Nanobody substitutions against a DprA winged helix domain

The site on this target, a DprA winged helix domain-containing protein from a Spirochaetales bacterium, posed a problem of mixed chemistry. Aliphatic and aromatic side chains lay among acidic residues and a lysine, so a binder had to cover nonpolar surface while accommodating the charges around it.

Target sequence: MELSGTSFPLGSKEARQAVRLVKILKGAKLTTGALGLALECDEATLLPQLIDLELNGVVEYKKGEGWQLRQELSC

Starting nanobody: QVKLQESGGGLVQPGESLTLSCAVSVRISSLIAAGWYRQAPGKQREMVASIFSSGSARYLDSVKGRFTVSRDNTKNTVKLQMNSLKPEDTAIYYCNAREFYSGELDQYWGQGTQVTVSS

Structure prediction before any mutation:
């Protein structure tokens, strides 16, 4: 299954953006602002999609640090 | 600091409807997301419905078609219309808001309102 861990329908604009977000966050921790720059997307558009991924257990937000994939291993 | 106050919970029979309201202490248009979560005894809290600043709404699959989330910018409230209620919908319902300020994403919760669906 090629789902990105999102609740959005396959082929939707939101589902495509979720795939891009997951790819960028592999092995990385990025602020909302940095993600916006990397995706050429304003934060207001990006935040609902990040929140959806967070709700589905795909990403997590660490206050003061930014977004990362959930269960990013440090050791 | 965002304050959230729920109202509208109660005891109803299966098939009946309830409307939950959440009063928000800031302009509701300044929130990235606002919505409703629920938690039944012994279960994890789950998202029921969220409405985003874009106007898009998201629903838990089991409530889709029965529940509708909306914003009323004039009354500064978030509402959840719950139709065709089932015993499985019994839970404490919490209002939730997400605010983006100074580069940080904050989350706020209400106190909860009990919804009980029982014959």

Residues are numbered sequentially along each chain, without an antibody numbering scheme. All structures and changes in binding were computed, and none was measured experimentally.

In the starting model, binder Ile32 in CDR1 and Phe52 in CDR2 lay against a target helix around Pro48 and Ile51. CDR3 supplied nonpolar contacts, hydrogen bonds and salt bridges. Each round was compared with the working design, the best one up to that point.

The first round, L105V in CDR3, left predicted binding about the same. The leucine had reached target Leu47, Ile51, Tyr61 and Trp67, whereas the shorter valine touched only Tyr61 and kept the backbone hydrogen bond to it. That bond may have mattered more than the side chain's reach. Leu105 was retained.

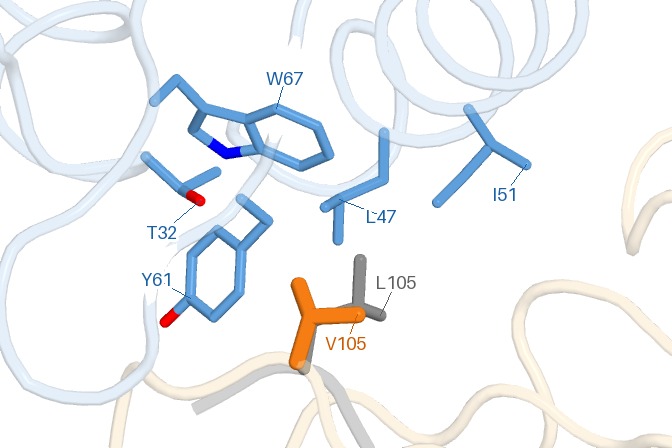
L105V beside target Leu47, Ile51, Tyr61 and Trp67, with the old side chain gray, the new one orange and target residues blue, as in all close-ups. In every panel, a dashed line is a polar contact in that particular model; the text follows the consensus of the predictions, so the two can differ.

I32L, in round two, was predicted to impair binding. The CDR1 isoleucine had rested on target Leu47, Pro48 and Ile51, but the variant could not be placed reliably. Since the two residues are isomers, shape was a likelier cause than hydrophobicity. The substitution was dropped.

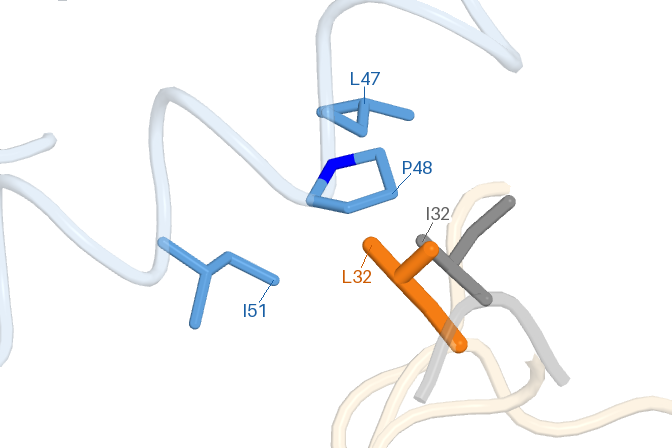
I32L with target Leu47, Pro48 and Ile51.

Round three combined E104P+D106E in CDR3, with no clear change in predicted binding. Binder Glu104 had hydrogen bonded to target Tyr61 and the Gly64 backbone, and Asp106 had paired with target Lys63. The nanobody now sat differently: Pro104 made no lasting contact, while Glu106 hydrogen bonded to target Thr32 and Tyr61. The new contacts may have offset the losses, and the pair was not adopted.

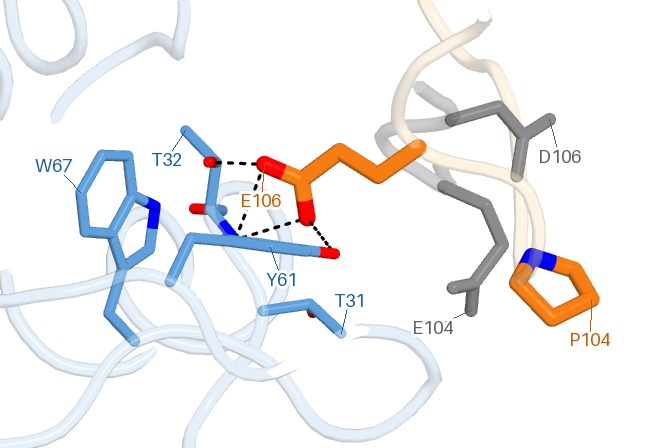
E104P+D106E with target Thr31, Thr32, Tyr61 and Trp67, the old binder laid onto the new pose.

D106P made the nanobody a poorer predicted binder in round four, and was discarded. Proline could not form the aspartate's salt bridge with target Lys63, and no dependable pose emerged. Its ring also restricts the backbone, which may have disturbed the neighboring CDR3 contacts.

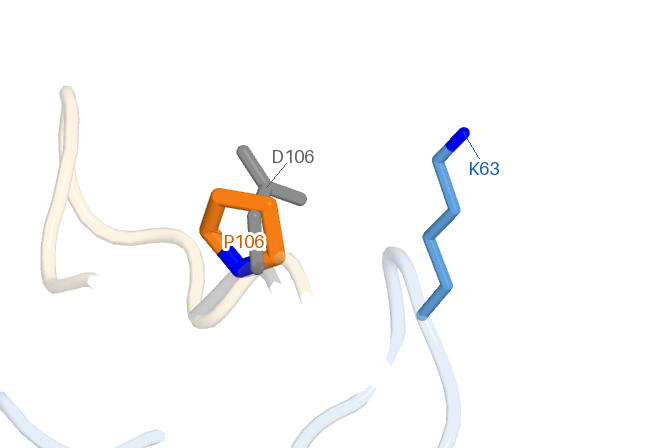
D106P with target Lys63.

With F100I, in round five, the nanobody was predicted to bind more weakly. The CDR3 phenylalanine had spanned target Thr32, Glu43 and Leu47, and the variant's position was uncertain. A smaller, branched side chain probably could not cover the same area as a flat ring, so Phe100 stayed.

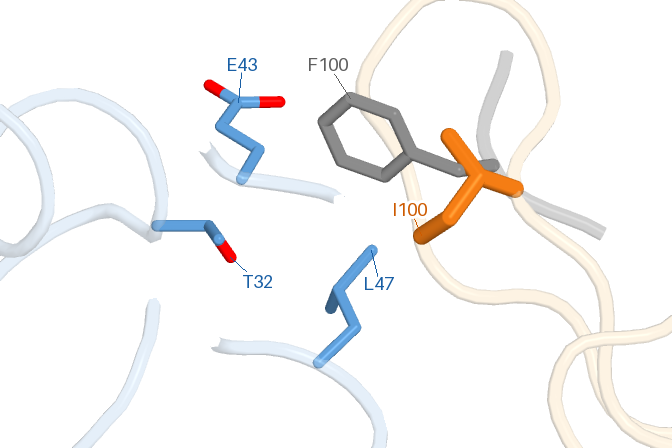
F100I with target Thr32, Glu43 and Leu47.

Round six, R58G in CDR2, impaired predicted binding. The arginine had only grazed target Asp52, so its contacts did little to explain why the modelled complex became unreliable. Lost attraction to the acidic helix or a looser backbone could have contributed. The arginine remained.

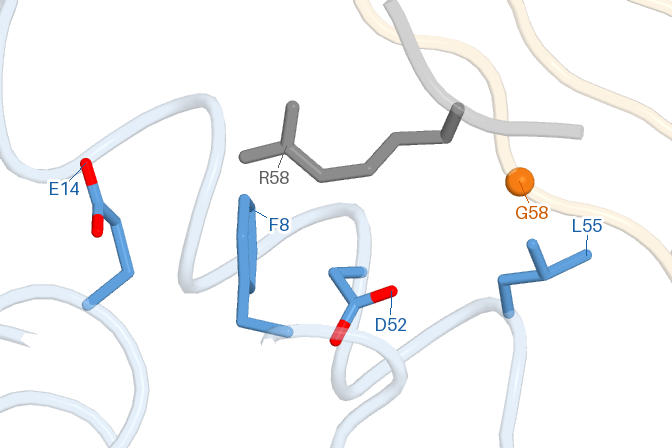
R58G with target Phe8, Glu14, Asp52 and Leu55.

In round seven, F52I was predicted to improve binding. Like the phenylalanine, the CDR2 isoleucine touched target Pro48 and Ile51, but it also reached Asp52 and Leu55, and binder Ser50 came against Leu55 too. Removing the bulky ring apparently let this face of the nanobody settle along more of the helix. This variant became the working design.

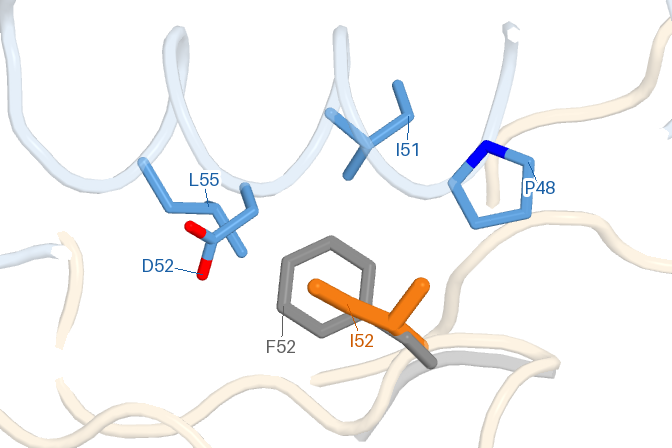
F52I with target Pro48, Ile51, Asp52 and Leu55, the old binder laid onto the new pose.

R98A+L105W, in round eight, was predicted to bind much more weakly and was rejected. In CDR3, Arg98 had touched target Ile51 and formed a salt bridge with Glu54, while Leu105 lay against target Tyr61 and Trp67. The variant had no convincing placement. Alanine removed a charge pair and tryptophan may have crowded the aromatic residues, but their effects could not be separated.

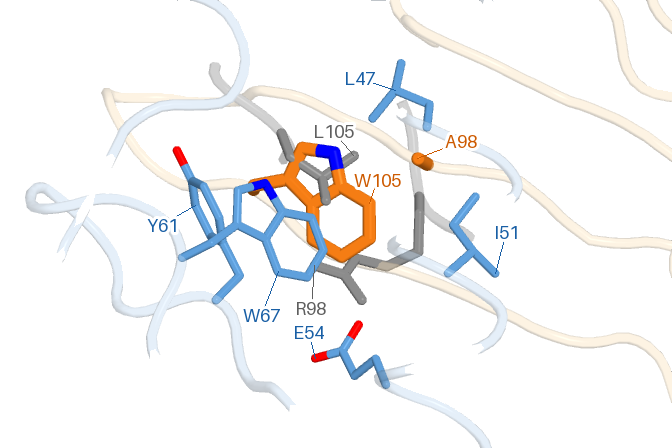
R98A+L105W with target Leu47, Ile51, Glu54, Tyr61 and Trp67.

The ninth round, G103P, yielded a poorer predicted binder. The CDR3 glycine had only brushed target Tyr61 in the working design, yet the proline variant's docking was unclear. Glycine permits backbone angles that proline cannot adopt, so the loop's shape may have suffered. Gly103 was kept.

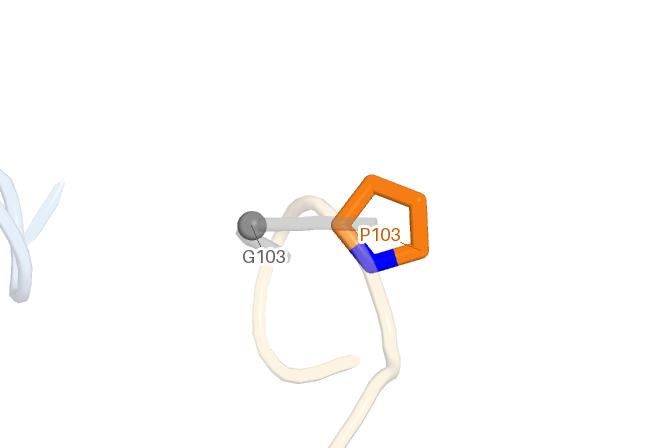
G103P laid onto the earlier design's pose, with no target residue close enough to be drawn.

R58S was predicted to weaken binding in round ten, and was set aside. By then binder Arg58 lay against target Leu55, and the serine variant gave no trustworthy arrangement. Together with the glycine result, this suggested that the position needed a side chain long enough to reach the helix.

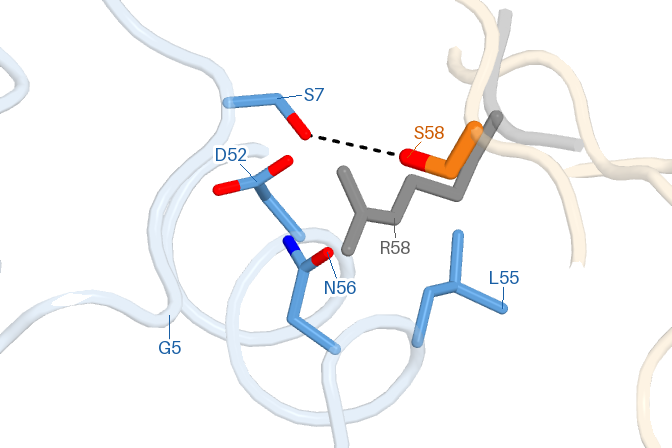
R58S with target Gly5, Ser7, Asp52, Leu55 and Asn56.

Round eleven, D106W, made little difference to predicted binding. Tryptophan exchanged the salt bridge for packing against the same target Lys63, and binder Glu104 gained contact with target Tyr61. The charge thus seemed replaceable, which pointed to backbone restriction as the earlier trouble with proline. Asp106 stayed in place.

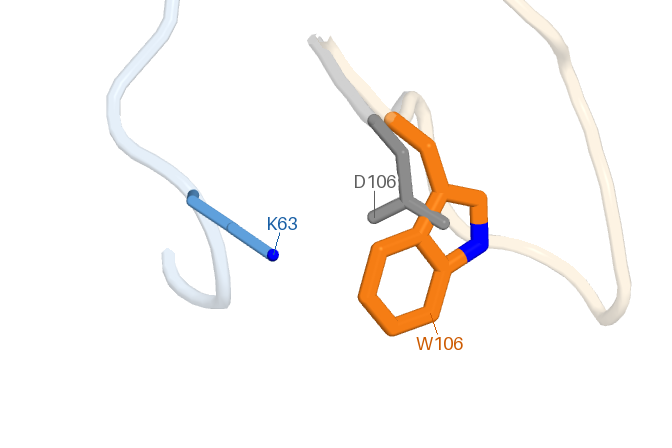
D106W with target Lys63.

E104G, in round twelve, was predicted to impair binding and was not kept. The glutamate had hydrogen bonded to target Tyr61 and the Gly64 backbone, and with glycine the binding mode was unresolved. Losing those bonds while loosening the loop was a plausible cause. Proline had been tolerated here, but it is rigid and had come with another substitution and a different pose.

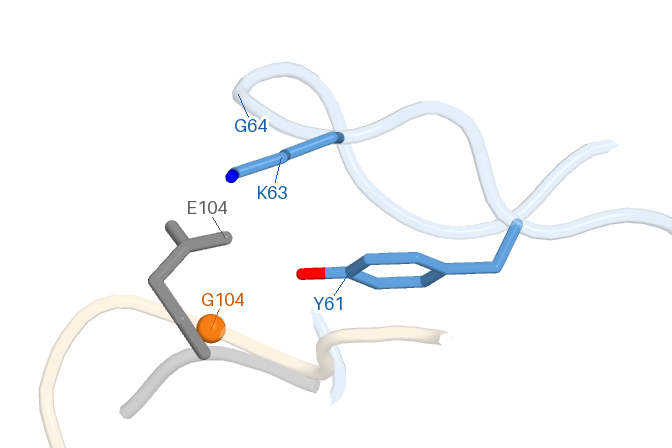
E104G with target Tyr61, Lys63 and Gly64.

Round thirteen paired S56L+R58Y in CDR2, and the nanobody was predicted to bind more tightly. Ser56 had made no consistent contact, whereas leucine reached Ser7 and Phe8 in the target's N-terminal loop. Arg58 had touched target Leu55, and tyrosine kept that contact, added Ser7 and Asp52, and hydrogen bonded to Asp52. Binder Ile52 and Ser54 also met target Phe8, although Ile52 left target Asp52 and Leu55. Extending the interface onto the loop probably helped, but neither substitution could be credited alone. Both entered the working design.

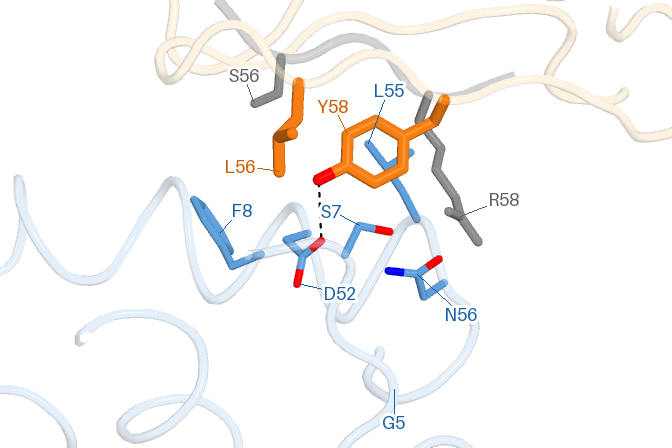
S56L+R58Y with target Ser7, Phe8, Asp52, Leu55 and Asn56.

I52L produced a far poorer predicted binder in round fourteen. Isoleucine had bridged target Phe8, Pro48 and Ile51, while leucine held only Ile51. Binder Ile32, Ser54 and Leu56 lost contacts as well. Branching close to the backbone seemed to suit this spot between loop and helix, so Ile52 was retained.

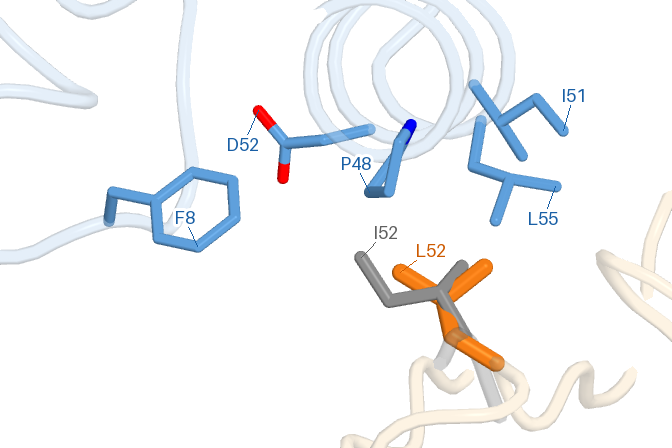
I52L with target Phe8, Pro48, Ile51, Asp52 and Leu55.

In round fifteen, L56F weakened predicted binding. Phenylalanine kept the leucine's contact with target Ser7 but lost Phe8, which also parted from binder Ile52 and Ser54. The larger ring may have disrupted the cluster around that target residue, and Leu56 remained.

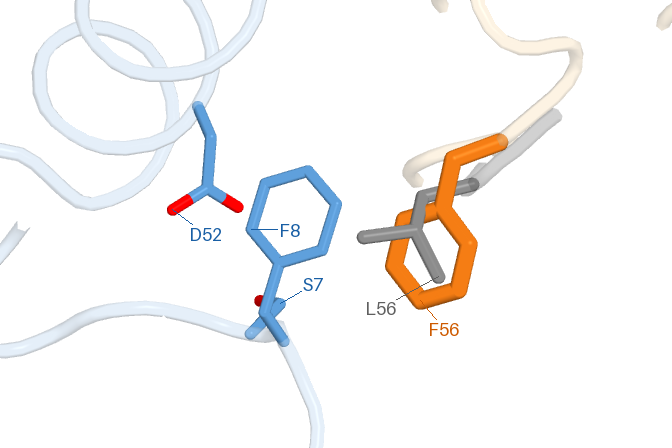
L56F with target Ser7, Phe8 and Asp52.

Predicted binding was essentially unchanged by R98K in round sixteen. Lysine preserved the salt bridge to target Glu54, although binder Ile32 and Ile52 lost some packing. Either positive side chain appeared adequate, and the working design kept arginine.

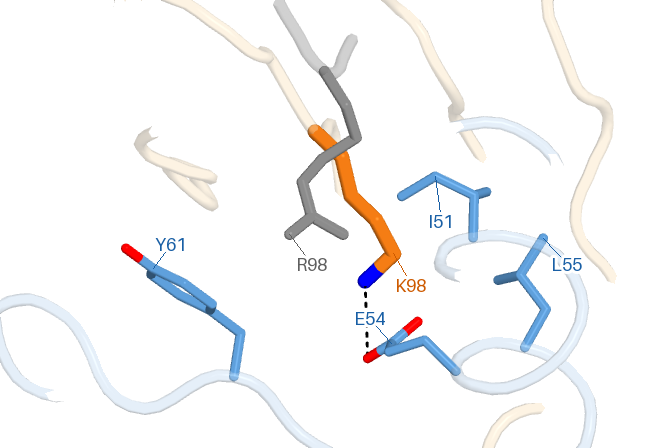
R98K with target Ile51, Glu54, Leu55 and Tyr61.

Round seventeen, I32N, was predicted to improve binding and was carried forward. The CDR1 isoleucine had lain against target Leu47 and Pro48, whereas asparagine only skimmed Leu47 and Ile51. These contacts did not explain the gain. A smaller residue may have eased the fit where leucine had hindered it, though leucine was tried before CDR2 changed.

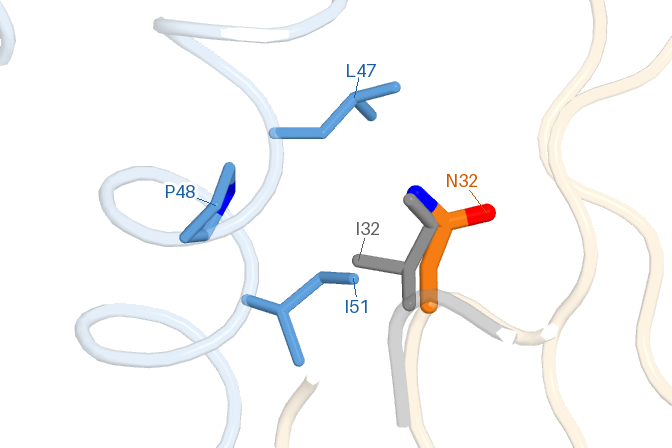
I32N with target Leu47, Pro48 and Ile51.

The best design overall carried I32N+F52I+S56L+R58Y. It was a far better predicted binder than the starting nanobody, although confidence in its modelled interface was only moderate.

Final nanobody: QVKLQESGGGLVQPGESLTLSCAVSVRISSLNAAGWYRQAPGKQREMVASIISSGLAYYLDSVKGRFTVSRDNTKNTVKLQMNSLKPEDTAIYYCNAREFYSGELDQYWGQGTQVTVSS

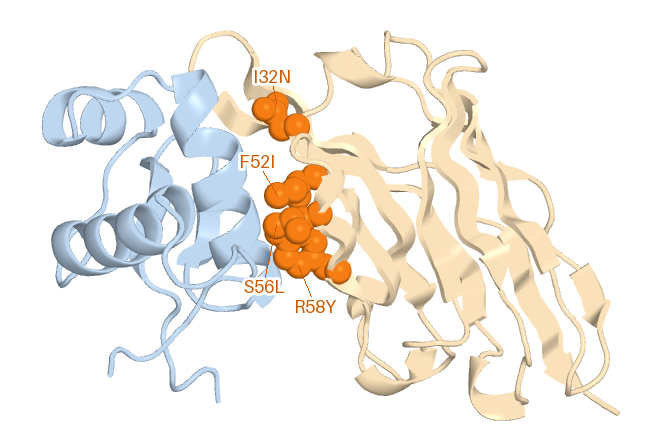
The final complex, with the target pale blue, the binder pale orange and the side chains that differ from the start as orange spheres.

The predictions favored a binder that covered the target helix from Leu47 to Asn56 and reached the loop at Ser7 and Phe8. In CDR2, this meant isoleucine at 52 against target Pro48 and Ile51, leucine at 56 against the loop, and tyrosine at 58, offering a ring to target Leu55 and a hydrogen bond to Asp52. In CDR1, a small polar asparagine was preferred at 32, for unclear reasons.

In CDR3, the models supported phenylalanine at 100 over target Thr32, Glu43 and Leu47, a positive residue at 98 facing target Glu54, and glutamate at 104 bonding to target Tyr61 and Gly64. Leucine or valine served at 105, both keeping the backbone bond to Tyr61, and 106 did not require a charge. The predictions argued against leucine at 32 or 52, phenylalanine at 52 or 56, very small residues at 58, isoleucine at 100, proline at 103 or 106, glycine at 104, and the combination R98A+L105W.